# Side-Chain Requirements of a Minibinder Against the Tail Terminator

The site on the tail terminator posed a problem of mixed chemistry. Its strands and loops placed aromatic and aliphatic side chains beside charged ones, so a binder had to cover nonpolar surface without stranding polar groups away from water. Substitutions in a 68-residue minibinder were each compared with the baseline, the best design up to that point. All structures and outcomes were computed, and no affinity measurement supports them.

Target sequence: MSTVTLAAQAIAKAALTGVPVSSIVTNDPARFVRITRIGGPRERFLDRARILVECYGSKPSGSPDTGWSETAATTLADAFQAASSGGPWAGLWVTDWSPDSLSDYANPDYPKHARFQFTGTLFVLRS

Starting binder sequence: SLTSIYKRFIEKSPPEDKKQFLRDVAPVLIERKKRGKITDEEIKDIAEELAPEITEEIYEEFRSLVFN

The predicted pose of the binder on its target:
Amino acid sequence: MSTVTLAAQAIAKAALTGVPVSSIVTNDPARFVRITRIGGPRERFLDRARILVECYGSKPSGSPDTGWSETAATTLADAFQAASSGGPWAGLWVTDWSPDSLSDYANPDYPKHARFQFTGTLFVLRS
Amino acid sequence: SLTSIYKRFIEKSPPEDKKQFLRDVAPVLIERKKRGKITDEEIKDIAEELAPEITEEIYEEFRSLVFN
Repeated sequence: MSTVTLAAQAIAKAALTGVPVSSIVTNDPARFVRITRIGGPRERFLDRARILVECYGSKPSGSPDTGWSETAATTLADAFQAASSGGPWAGLWVTDWSPDSLSDYANPDYPKHARFQFTGTLFVLRS
Repeated sequence: SLTSIYKRFIEKSPPEDKKQFLRDVAPVLIERKKRGKITDEEIKDIAEELAPEITEEIYEEFRSLVFN
């Protein structure tokens, strides 16, 4: 598990109170966020971590909650944009966020959930 | 703030680490400028805040990276 992923999780948890955030989800809660590192170079003093953030939402009826999932994704994208104004996050200093894409893309492994997801680069100092 | 984060690293680093750190972060500043998220004056202020902690050679190299 990347320490940059822990910083990203800390940012997400602060922005979405009470919503489970992790790199691995075992229990399919009605609302959850998954954060994974999907690339990016690690330089001597700067990690340019490309991350994927997936916001899963379902209704009590067991059907997809597109509205919540989209709102969660846009809230988190804004939180990543603002992260360098705060911190440290999980003990790490975030210096910038460079957004890439945001998409509504259902996951067939989670048929009861909507999934809005986004990618971008989180720039984190290395010592 | 970005300035305080950079200064915190620079203050405790030997000269070669200072040089490499600024080379690593300069592309990030250039990209922020291209996106309109930082101005030339703000980058200049960062450079001036760091100036007491670095040699003139490192300072001039950093300015060359971010303003060229």

## 1. P27R/R35M

In the binder's second helix, Pro27 grazed target Arg48, while Arg35 formed a salt bridge with target Asp96 and a hydrogen bond to the Trp97 backbone. Predicted affinity fell sharply, and the mutant could not be placed reliably. Charge repulsion near Arg48 or loss of the salt bridge may have been responsible.

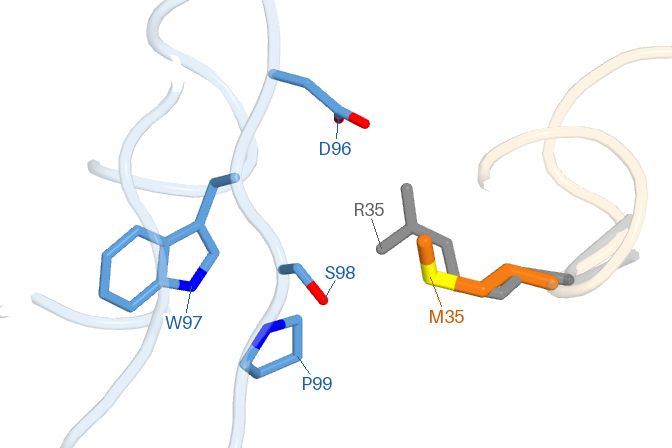
R35M laid onto the baseline pose, with the old side chain gray, the new one orange, and target Asp96, Trp97, Ser98 and Pro99 blue. In every panel, a dashed line is a polar contact in that particular model; the text counts only contacts that most of the models share.

## 2. L2M/F21Q

Binder Leu2 rested against target Thr95, and binder Phe21 against target Phe45 and Leu125. The paired substitutions were predicted to destabilize the complex severely, leaving no dependable pose. A polar amide probably replaced the ring poorly, although its effect was not isolated.

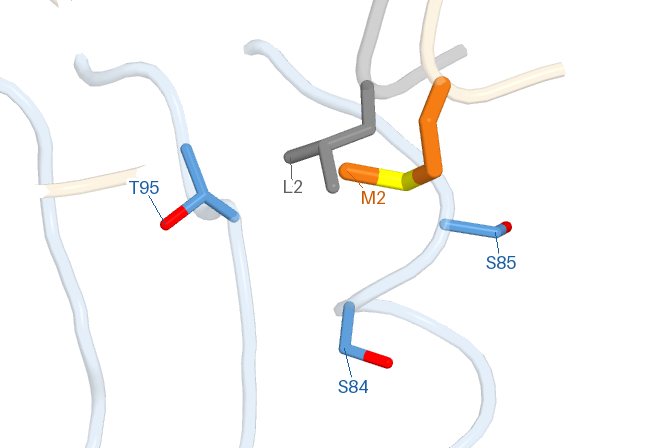
L2M beside target Ser84, Ser85 and Thr95.

## 3. D24W

Binder Asp24 hydrogen-bonded to the backbone of target Phe45, close to the like-charged Glu43. With tryptophan, the modelled interface deteriorated greatly and the binder's position became uncertain. The hydrogen bond may have mattered more than the repulsion, or the indole may have been too large.

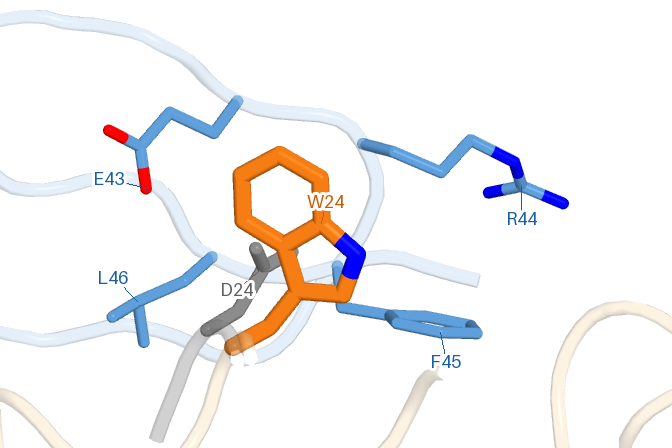
D24W with target Glu43, Arg44, Phe45 and Leu46.

## 4. Y6Q

Tyr6, in the binder's first helix, made only glancing contact with target Thr95. Glutamine was computed to be highly unfavorable, and no clear binding mode emerged. So slight a contact did not explain the loss; the ring perhaps supported the binder's own packing.

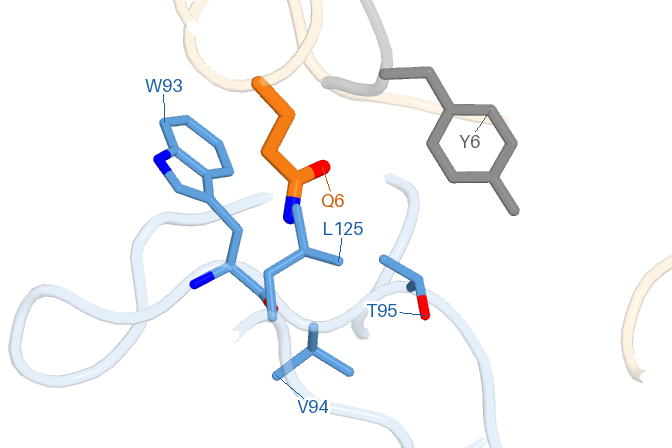
Y6Q laid onto the baseline pose, near target Trp93, Val94, Thr95 and Leu125.

## 5. D24W/R35W

This mutant replaced both binder Asp24, bonded to the target's Phe45 backbone, and binder Arg35, the partner of target Asp96 and Trp97. Predicted affinity fell steeply, with no reliable arrangement of the chains. D24W alone had done likewise, so the contribution of R35W remained unknown.

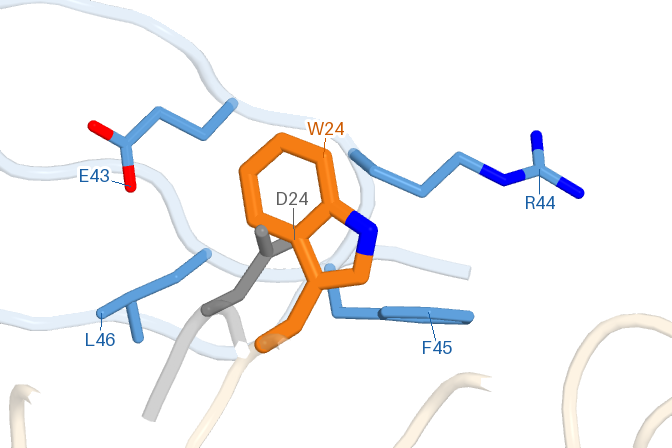
D24W in the double mutant, with target Glu43, Arg44, Phe45 and Leu46.

## 6. F9V

Phe9, in the binder's first helix, lay against target Phe45. Valine was predicted to weaken binding, and the starting design remained the baseline. The mutant's contacts were unresolved, but valine's shorter reach and lower helix propensity were plausible causes.

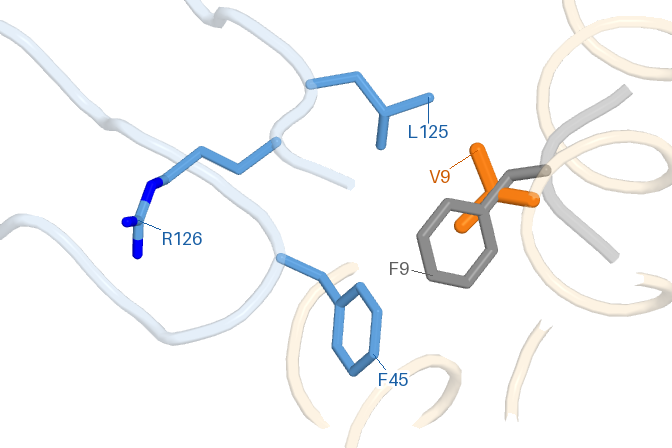
F9V near target Phe45, Leu125 and Arg126.

## 7. P27I/R35K

Binder Pro27 scarcely reached target Arg48, whereas binder Arg35 engaged target Asp96 and Trp97. Predicted affinity rose greatly, and this mutant became the baseline.

Ile27 fitted against target Glu43, Leu46 and Arg48, while Lys35 kept the Asp96 salt bridge and hydrogen-bonded to target Ser98. Elsewhere, binder Leu2 and Tyr6 reached target Ser85 and Leu125, respectively, although binder Val28 left target Asp96 and Phe123. Replacing proline probably regularized the helix and added nonpolar surface, but neither substitution could be credited alone.

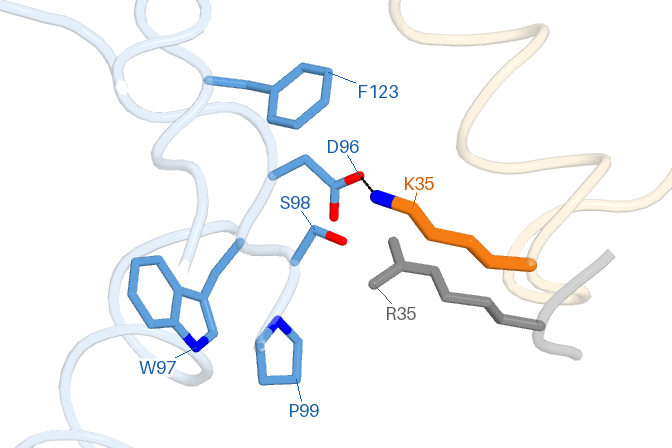
R35K among target Asp96, Trp97, Ser98 and Phe123.

## 8. I27E

Binder Ile27 contacted target Glu43, Leu46 and Arg48. Glutamate was predicted to destabilize the complex strongly, and no trustworthy pose remained. Although it might have paired with Arg48, a carboxylate probably suited neither nonpolar Leu46 nor acidic Glu43.

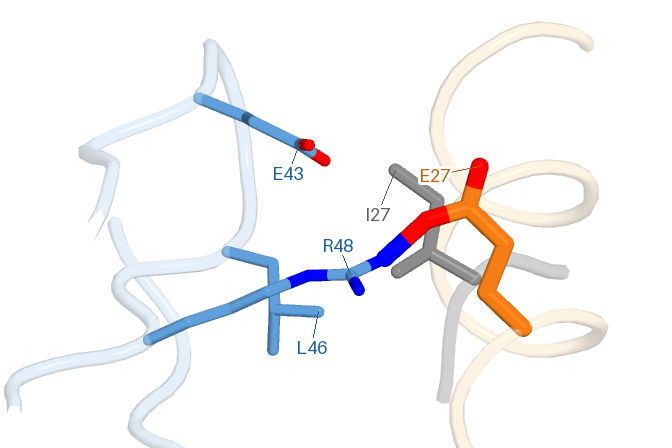
I27E facing target Glu43, Leu46 and Arg48.

## 9. V28W

Binder Val28 now touched target Leu46. The modelled interface deteriorated with tryptophan, which was not retained. The indole added target Thr95 and Phe123 to that contact, and binder Glu31 paired with target Arg48. However, binder Leu2 lost target Ser85 and Thr95, and binder Tyr6 lost target Leu125, suggesting that the added bulk displaced the first helix.

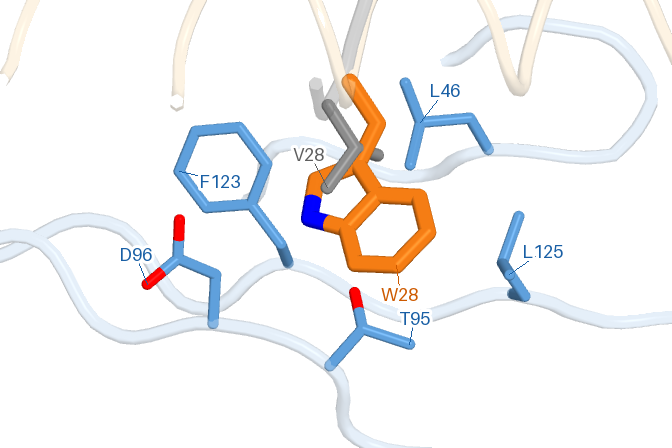
V28W amid target Leu46, Thr95, Phe123 and Leu125.

## 10. D17L

Asp17, early in the binder's second helix, leaned on target Phe45. Predicted affinity was essentially unchanged, so aspartate stayed. Leucine touched the same ring, and its greater hydrophobicity apparently offered little here.

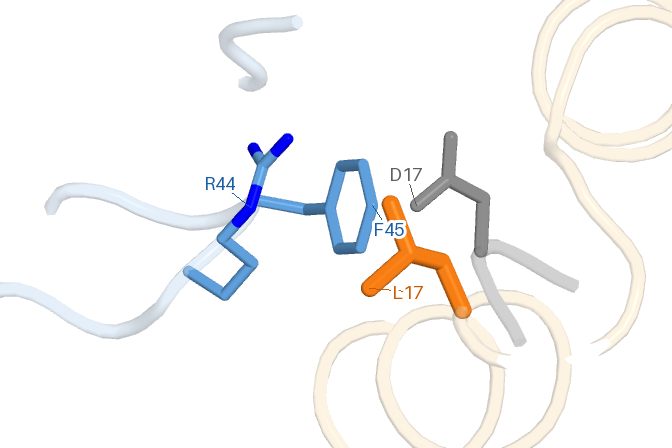
D17L beside target Arg44 and Phe45.

## 11. Y6F

In this baseline, binder Tyr6 met target Leu125. Removing its hydroxyl was predicted to strengthen binding, and Y6F was carried forward. Phe6 kept the contact, binder Phe9 shifted from target Phe45 to Trp93 and Leu125, and binder Ile5 reached target Ser85. Together with Y6Q, this suggested a preference for a nonpolar ring, which costs less to withdraw from water.

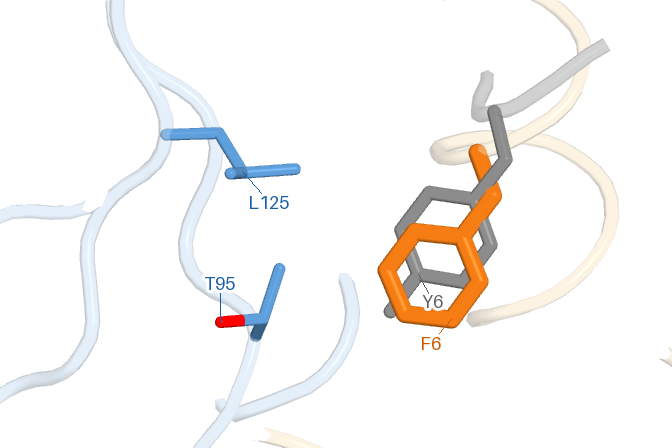
Y6F next to target Thr95 and Leu125.

## 12. D24F

Binder Asp24 nestled against target Glu43, Phe45 and Leu46, hydrogen-bonding to the Phe45 and Leu46 backbone. Phenylalanine was computed to be strongly unfavorable. It retained only packing with Phe45, and binder Leu2 and Ile5 both lost target Ser85. Like tryptophan, it probably failed because a bulky ring could not reproduce the carboxylate's hydrogen bonds.

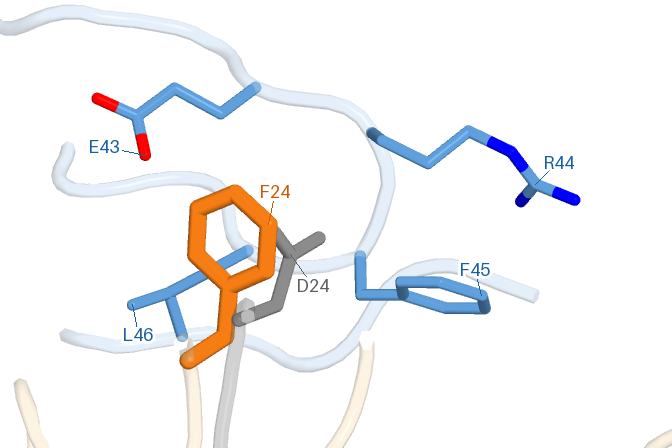
D24F with target Glu43, Arg44, Phe45 and Leu46.

## 13. S13L

Ser13, in a binder loop, had no persistent contact with the target. The modelled interface improved with leucine, which joined the baseline. Leu13 reached target Phe45, and binder Lys35 gained a hydrogen bond to the target's Trp97 backbone. Covering the aromatic ring probably helped outweigh losses elsewhere, including a salt bridge between binder Asp17 and target Arg44.

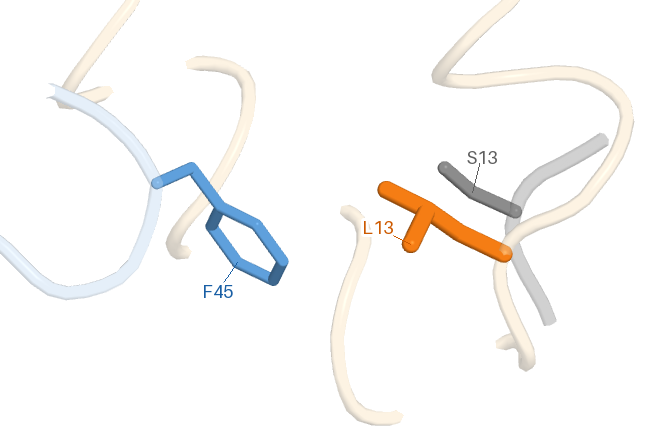
S13L beside target Phe45.

## 14. D24E

Binder Asp24 still touched target Glu43, Phe45 and Leu46, now bonding to the Arg44 and Phe45 backbone. Glutamate left predicted affinity about level and was not adopted. It preserved those hydrogen bonds and also bonded to the Leu46 backbone, while binder Ile27 lost target Glu43. The carboxylate thus seemed more important than side-chain length.

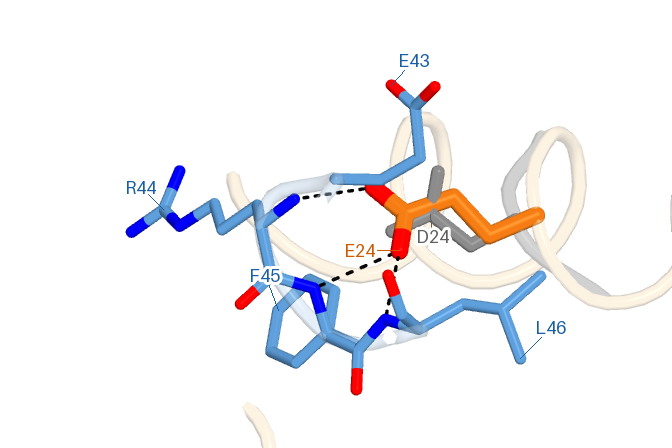
D24E alongside target Glu43, Arg44, Phe45 and Leu46.

## 15. L2T

Binder Leu2 lay against target Ser85 and Thr95. Threonine was predicted to weaken binding substantially. It made no lasting target contact, and binder Arg8, Val28 and Arg32 lost interactions with target Trp93, Thr95 and Ser84, respectively. Leucine's nonpolar reach may have anchored this end of the helix.

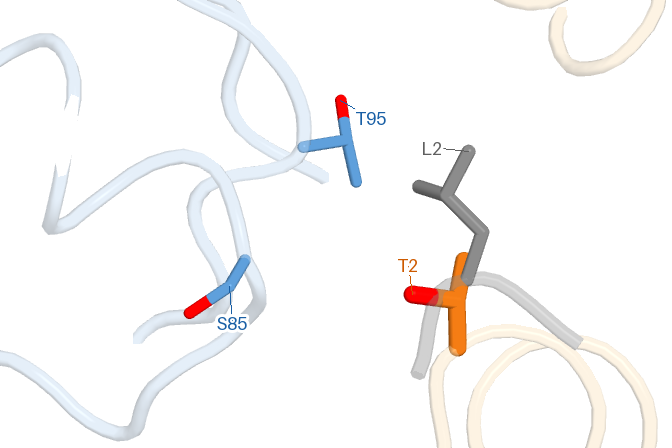
L2T near target Ser85 and Thr95.

## 16. R8G

Binder Arg8 rested on target Trp93. Glycine was computed to be roughly neutral, and the baseline stood. The contact disappeared, suggesting that it was dispensable, perhaps because binder Ile5 and Phe9 also covered that ring.

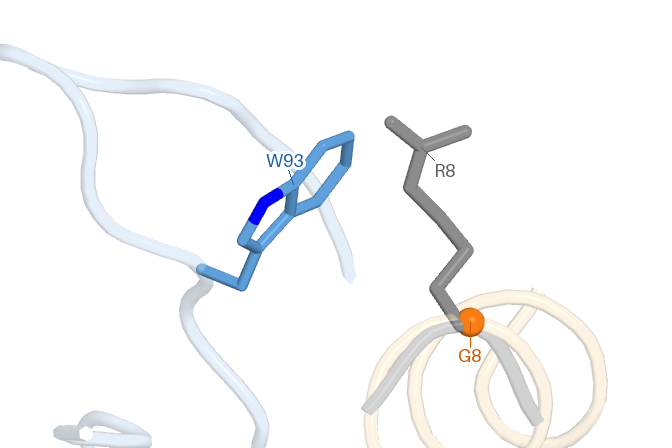
R8G beside target Trp93.

## The final design and the site's preferences

The best design carried Y6F/S13L/P27I/R35K. Its interface was modelled with confidence, and its predicted affinity stood far above that of the starting design.

Final binder sequence: SLTSIFKRFIEKLPPEDKKQFLRDVAIVLIERKKKGKITDEEIKDIAEELAPEITEEIYEEFRSLVFN

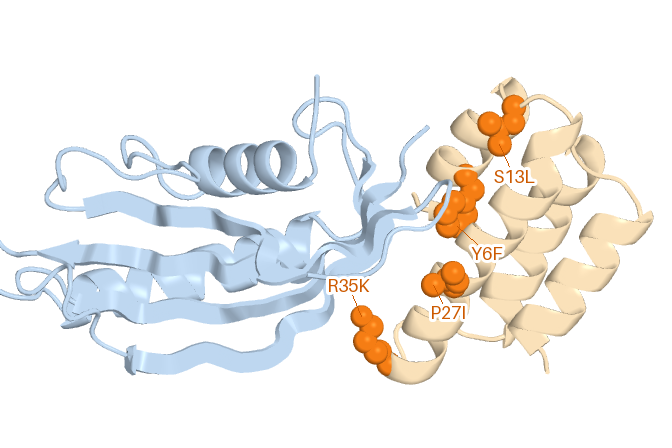
The final complex, with the target pale blue, the binder pale orange, and side chains differing from the start as orange spheres.

The predictions favored nonpolar side chains with adequate reach: binder Leu2 against target Ser85 and Thr95, binder Phe6 and Phe9 over the target's Leu125 and Trp93 patch, binder Leu13 on target Phe45, and binder Ile27 beside target Leu46. Binder Phe21 spanned target Phe45 and Leu125, although it was never varied alone.

Among polar groups, they favored a carboxylate at binder position 24, accepting hydrogen bonds from the target backbone around Phe45 despite nearby Glu43. Binder Arg32, Lys35 and Lys37 supplied positive charge around target Asp96, though their separate contributions were untested. Binder positions 8 and 17 tolerated the substitutions tried.

The predictions argued against aromatic rings at binder position 24, tryptophan at 28, charge at 27, polar replacements at 2 and 6, and a short side chain at 9. Added bulk was computed to help where it covered available nonpolar surface, but not where it cost backbone hydrogen bonds or the packing of the first helix.